The surface this binder covers is a helix and a neighbouring strand of a putative Se/S carrier protein-like domain-containing protein from Brachyspira. The helix offers valines among charged and polar side chains, while the strand offers hydrophobic side chains and backbone groups available for hydrogen bonding.

Target sequence: MTKSFCYLKTPRDLIKAEKILSDAGIEVIVRPAPEPIFGVCNMAIDIKDNDKVYIVSLLEAAGLVVLIKDSE

Starting binder, a nanobody of 125 residues: EVQLLESGGGEVQPGGSLRLSCAASGFIIGILFMSWYRQAPGKQREWVSTIISEVSTRYAESVKGRFTISRDNAKNTLYLQMSSLRAEDTAVYYCAKILLLIVSDNNLDVEPDYWGQGTLVTVKP

A model of the two together, with the target as the first chain:
């Protein structure tokens, strides 16, 4: 199963995103970012491919800047 | 093996319409972010449109209101419906798989990692 990673700009945004996703019933696993990406915090949320589109819709609706990177 | 294959290009009069297709194999497009790009002769490849979800799509200002991106997950195929075509729309059109997507209410930034071979669209002068 391919995993993707969700990044937020700041730790504060990450905490907000974690709550939004948890409240929506999405499994949230936070880990150190697998690679450095300029402009986002150094932690990332593991997301499943099947949740990717739904997660983006939830976080975008909350006014967050969302970065998604597909994994291999 | 992974492939993206564009089709549906051709020659059209100004004001005409075309629908481009991008058939995917080795990818499941329903779980990806996908884009269309185009490259006019002598110019850099430019972003045209991205599908984020069934209800979230984005367009370059130059094509907004004229082009519509969509997909058929059962056929694993991405589409670009083009209408009100102009001479400046003449280009090779490419579909692309997006590796990195940055999205907010007002902005989109994408980095593709895989491209199709392209399909030529020619709008007569």
């Amino acid at each position: 199963m391919t995993k993707s990673f969700c990044y937020l700009k700041t730790p504060r945004d990450l905490i907000k995103a974690e709550k939004i996703l948890s409240d929506a019933g999405i499994e949230v696993i936070v880990r150190p970012a697998p690679e450095p990406i300029f402009g986002v915090c150094n932690m990332a949320i593991d997301i499943k491919d099947n949740d990717k589109v739904y997660i983006v819709s939830l976080l975008e609706a909350a006014g967050l800047v969302v970065l998604i990177k597909d994994s291999e | 093996e992974v492939q993206l294959l564009e089709s549906g290009g051709g020659e059209v009069q100004p004001g005409g319409s075309l629908r481009l297709s991008c058939a995917a194999s080795g990818f499941i497009i329903g779980i990806l972010f996908m884009s269309w790009y185009r490259q006019a002769p002598g110019k850099q490849r430019e972003w045209v449109s991205t599908i984020i979800s069934e209800v979230s799509t984005r367009y370059a200002e130059s094509v907004k209101g004229r082009f519509t991106i969509s997909r058929d997950n059962a056929k694993n195929t991405l589409y670009l419906q083009m209408s009100s075509l102009r001479a400046e729309d003449t280009a090779v059109y490419y579909c692309a798989k997006i590796l990195l997507l940055i999205v907010s209410d007002n902005n989109l930034d994408v980095e593709p990692d895989y491209w199709g071979q392209g399909t030529l669209v020619t709008v007569k002068p």

All structures and binding outcomes here come from computational prediction, not from measurement. Numbering runs sequentially along each chain, without an antibody scheme. Each mutant is built on and compared with the working design, the best binder so far, and every changed residue belongs to the binder.

At the start, the binder's CDR1 and CDR2 loops face the helix, and CDR3 lies along the strand, pairing backbone to backbone with target Val66, Ile68 and Asp70.

We begin with p.Phe33Gln in CDR1, where the phenylalanine rests against target Lys52, Val56 and Ile68. The predicted affinity of this mutant comes out far behind that of the working design. It has no reliable placement on the target. The ring probably fills a hydrophobic patch between helix and strand that a polar amide covers poorly.

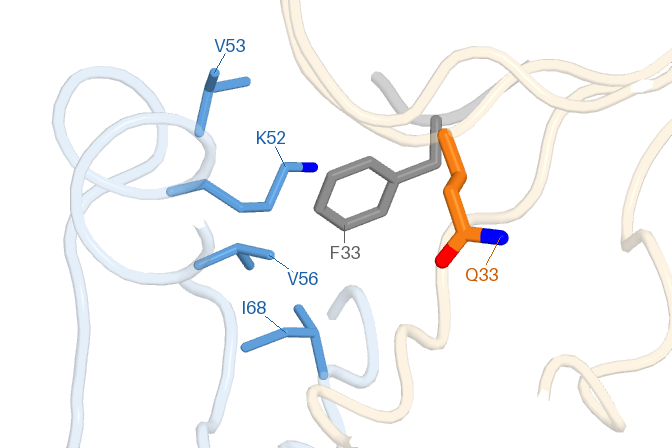
The p.Phe33Gln change overlaid on the working design's pose, with the old side chain gray, the new one orange, and target Lys52, Val53, Val56 and Ile68 blue. Here and below, any dashes link polar atoms that lie close in one sampled model; the description keeps to bonds found in a majority of the models.

In CDR2, p.Ser56Tyr replaces a serine that grazes target Glu60. Following this change, the modelled complex is less stable. The binder's position becomes uncertain, so no new contacts can be assigned, but tyrosine may be too bulky this near the helix.

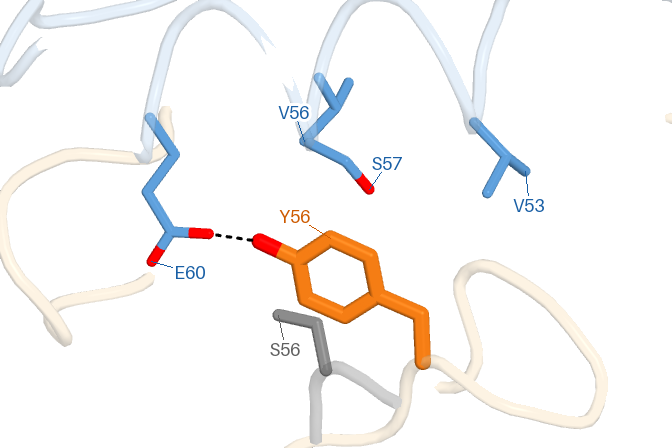
The p.Ser56Tyr change beside target Val53, Val56, Ser57 and Glu60.

The next mutant combines p.Ile31Leu in CDR1 with p.Asp105Pro in CDR3. The isoleucine lies against target Asp49 and hydrogen bonds through its backbone to target Lys52; the aspartate just reaches target Glu60. Introduced together, the changes are a predicted improvement for binding, and both are kept. Leu31 brushes target Asp49, Asn50, Lys52 and Val53, and Pro105 sits against target Gly63. Proline may stiffen the loop while removing an acid near a glutamate, although neither change is tested alone.

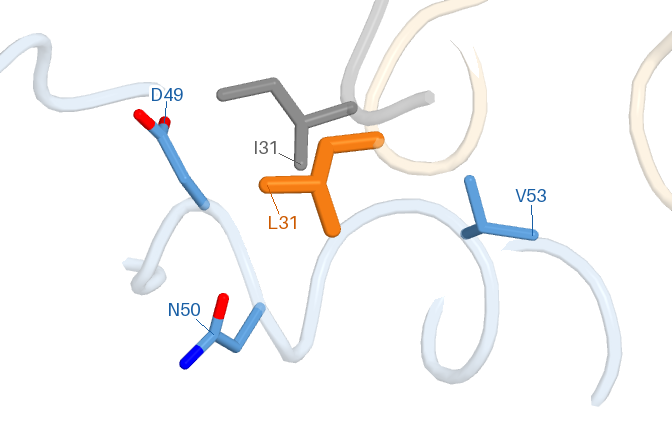
The p.Ile31Leu change beside target Asp49, Asn50 and Val53.

Now take p.Leu100Phe with p.Pro105Leu, both in CDR3. Leu100 contacts target Leu67 and Lys69, and Pro105 contacts target Gly63. With this pair, the computed complex seems more loosely bound. Phe100 keeps the same partners, Leu105 meets target Glu60, and the salt bridge from binder Lys97 to target Asp70 disappears. The loop may have shifted, and either change could be responsible.

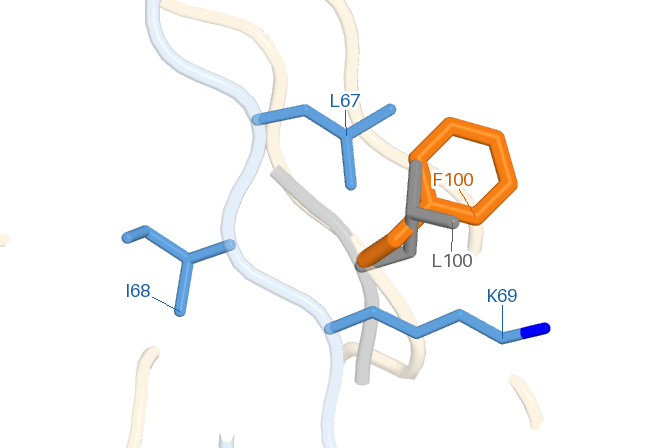
The p.Leu100Phe change beside target Leu67, Ile68 and Lys69.

The change p.Leu99Phe alters a CDR3 leucine that leans on target Asp70 and shares a backbone hydrogen bond with it. With phenylalanine, the binder is predicted to hold the target more firmly, and this mutant becomes the working design. Both interactions persist, so the contacts alone do not explain the gain. The broader ring may cover the end of the strand more fully.

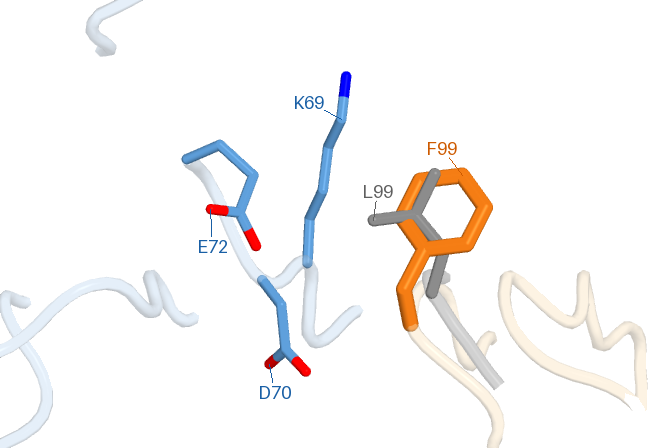
The p.Leu99Phe change beside target Lys69, Asp70 and Glu72.

Consider p.Ser53Arg together with p.Leu100Arg. The CDR2 serine lightly touches target Val53 and Ser57, while the leucine lies across target Leu67 and Lys69. Set against the working design, this mutant falls far behind in computed affinity. No dependable binding arrangement emerges. Arg53 could crowd the helix, and Arg100 would bring positive charge beside target Lys69, but their effects cannot be separated.

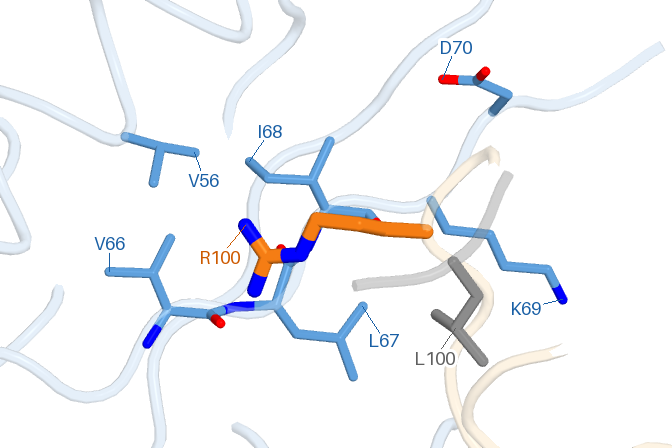
The p.Leu100Arg change overlaid on the working design's pose, with target Val56 and Val66 through Asp70.

At the same serine, close to target Val53 and Ser57, comes p.Ser53Asp. The resulting complex is predicted to be less stable. Aspartate makes the same light contacts, but binder Ser56 loses the hydrogen bond it makes to target Glu60 in the working design. A negative charge near this acidic helix plausibly nudges CDR2 away.

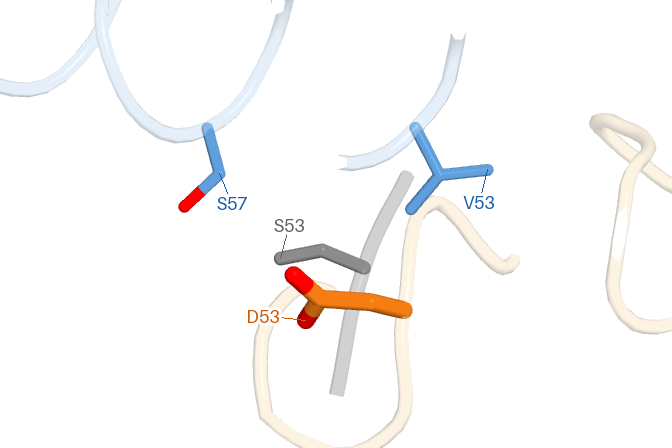
The p.Ser53Asp change beside target Val53 and Ser57.

Back in CDR3, p.Val103Glu replaces a valine that nestles against target Glu60 and Val66 and pairs with the latter's backbone. In this binder, the change is a large setback for predicted binding. The binder docks differently, with Glu103 touching target Lys69 and making backbone bonds to target Ile68 and Asp70. The original site, partly hydrophobic and partly acidic, probably disfavors a carboxylate.

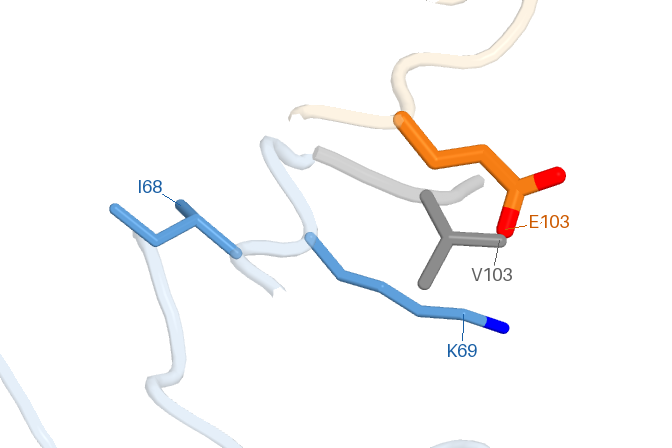
The p.Val103Glu change beside target Ile68 and Lys69, with the previous binder overlaid on the mutant's pose.

The change p.Ser56Thr adds a methyl group to the serine that hydrogen bonds to target Glu60. With it, the modelled complex seems more loosely bound. Threonine retains a hydroxyl yet makes no lasting target contact. Taken with the tyrosine mutant, this suggests that the bond needs a small side chain that can turn freely.

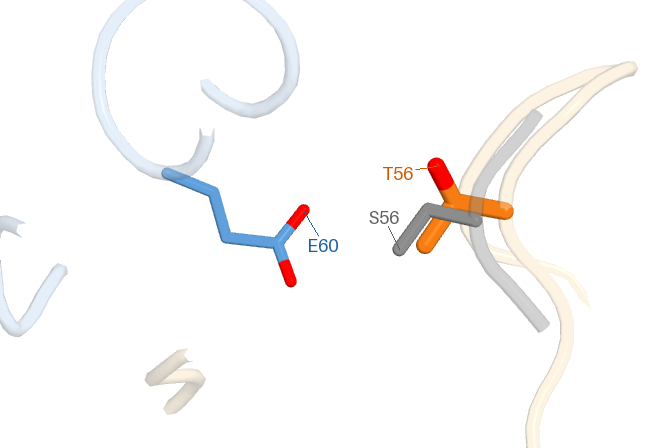
The p.Ser56Thr change beside target Glu60.

Next, p.Ile102Pro replaces a CDR3 isoleucine resting on target Leu67. The binder is now expected to hold the target far less firmly, and it cannot be placed with confidence. Proline restricts the backbone and lacks an amide hydrogen, so it likely distorts the stretch that pairs with the target strand.

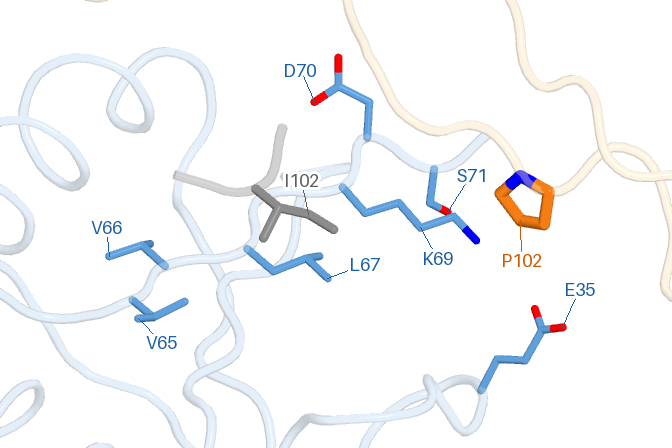
The p.Ile102Pro change overlaid on the working design's pose, with target residues including Val65, Val66, Leu67 and Lys69.

Another mutant joins p.Leu31Asn and p.Pro105Arg. In the working design, Leu31 lies against target Asn50 and Pro105 skims target Gly63. The pair comes out behind in predicted affinity. Asn31 contacts target Asp49 and bonds through its backbone to target Lys52, while Arg105 only brushes target Glu60 through Gly63. Lost hydrophobic contact or a more flexible loop could each account for the result.

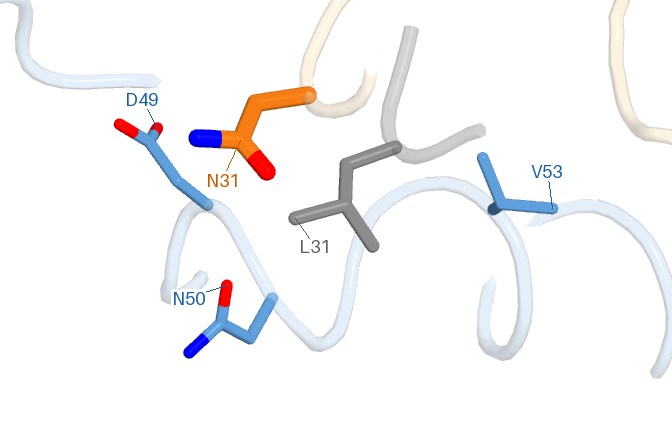
The p.Leu31Asn change beside target Asp49, Asn50 and Val53.

The change p.Ile98Asn concerns a CDR3 residue in only marginal contact with target Asp70. Following it, the computed complex is far less stable. Asn98 is just as marginal, but binder Phe99 stops packing against Asp70, while binder Leu31 and Leu101 gain contact with target Asp49 and Val56, respectively. These scattered shifts suggest that isoleucine supports the loop's shape from within the binder.

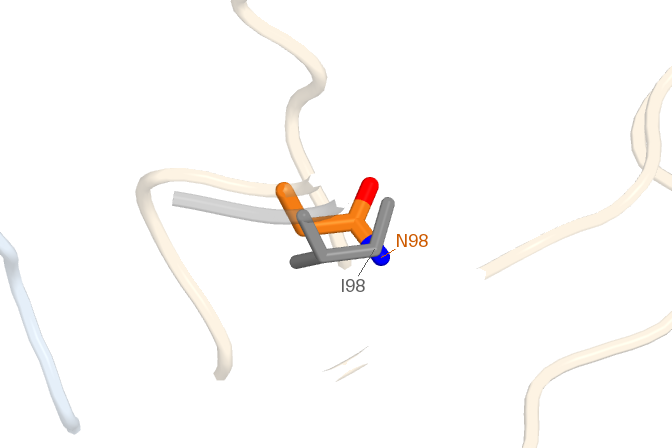
The p.Ile98Asn change, with no target residue near enough to be drawn.

Now pair p.Ser56Val with p.Lys97Phe. The serine hydrogen bonds to target Glu60, and the CDR3 lysine forms a salt bridge with target Asp70. Together, the changes are a major predicted setback for binding, and no trustworthy pose is found. Neither new side chain can make the polar interaction it replaces, which is a likely cause, though the share of each is unknown.

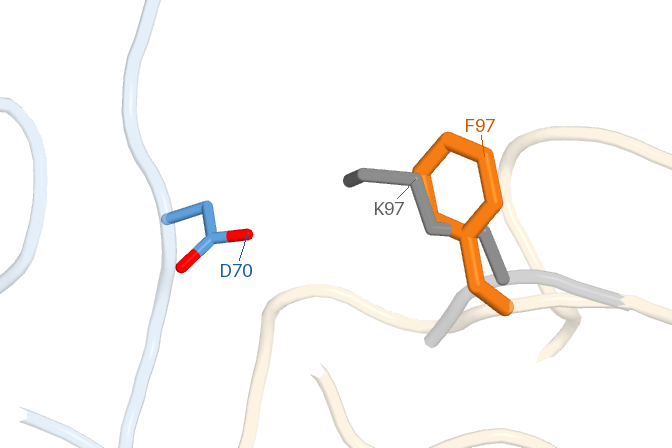
The p.Lys97Phe change overlaid on the working design's pose, with target Asp70.

In p.Ile102Leu, the side chain against target Leu67 is exchanged for its isomer. The modelled complex seems more tightly bound, and the change is carried forward. Leu102 still meets Leu67, while two like-charge pairs draw close: binder Lys97 with target Lys52, and binder Asp113 with target Asp70. These contacts do not explain the gain. Leucine may fit its neighbour better while, unlike proline, preserving the extended backbone.

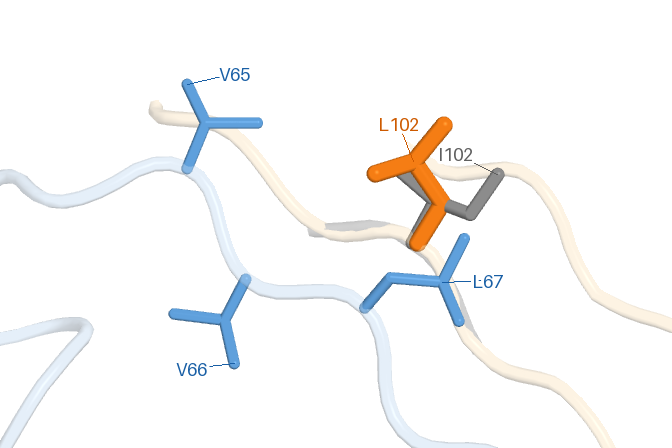
The p.Ile102Leu change beside target Val65, Val66 and Leu67.

Consider p.Leu32Asn with p.Leu100Phe. Leu32 in CDR1 grazes target Lys52 and Val53, and Leu100 rests on target Leu67 and Lys69. With both changes, the binder is predicted to grip the target more firmly, and both enter the working design. Asn32 packs against Lys52 and hydrogen bonds to it, while Phe100 keeps the leucine's partners. The new bond is a plausible reason, especially as Phe100 also appeared in a mutant that fared worse, but neither change is isolated.

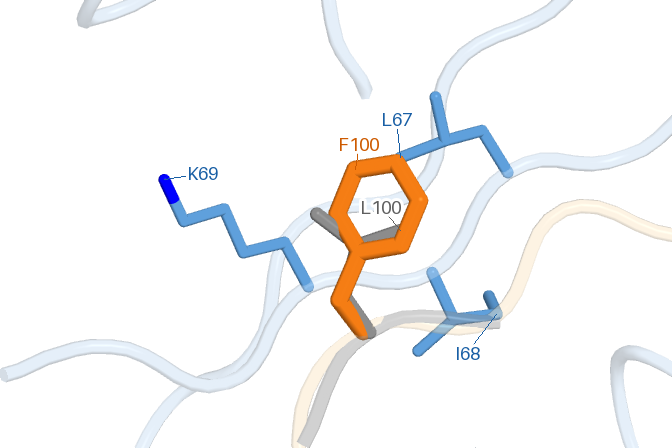
The p.Leu100Phe change with target Leu67, Ile68 and Lys69.

The change p.Ser53Thr enlarges the serine lying just within reach of target Val53 and Ser57. Its predicted affinity comes out about even with the working design, so serine stays. Threonine packs more closely, against target Val53, Val56 and Ser57, but binder Ile52 loses its contact with target Val56. One contact seems to be traded for another.

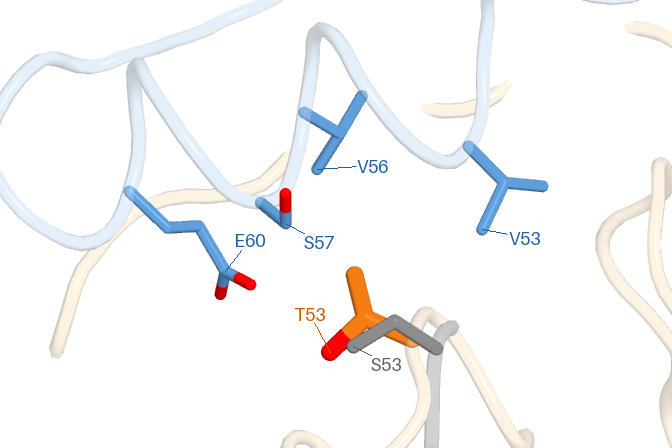
The p.Ser53Thr change beside target Val53, Val56, Ser57 and Glu60.

The best design of the series carries p.Ile31Leu, p.Leu32Asn, p.Leu99Phe, p.Leu100Phe, p.Ile102Leu and p.Asp105Pro. Its interface is confidently modelled, and it ranks far above the start in predicted binding.

Its sequence: EVQLLESGGGEVQPGGSLRLSCAASGFIIGLNFMSWYRQAPGKQREWVSTIISEVSTRYAESVKGRFTISRDNAKNTLYLQMSSLRAEDTAVYYCAKIFFLLVSPNNLDVEPDYWGQGTLVTVKP

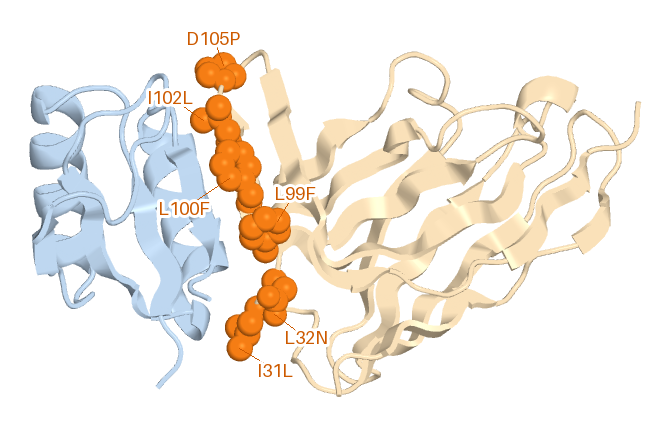
The whole final complex, with the target pale blue, the binder pale orange, and side chains that differ from the start as orange spheres.

Against this target, the predictions favor an extended CDR3 whose residues 99, 101 and 103 pair with the backbone of target Asp70, Ile68 and Val66. They favor hydrophobic side chains along it: isoleucine at 98, phenylalanine at 99, leucine or phenylalanine at 100, leucine at 102 and valine at 103. Toward the helix, they favor binder Phe33 over the hydrophobic patch and a small, neutral residue at binder position 53. The target's charges have polar partners in the best design, with binder Asn32 meeting Lys52, binder Ser56 and Arg58 meeting Glu60, and binder Lys97 meeting Asp70. Binder Leu31 and Pro105 are supported only as a pair.

In the binder, the predictions disfavor proline within the paired stretch, polar amides at 33 or 98, acids at 53 or 103, arginines at 53 and 100 together, and side chains larger than serine at 56.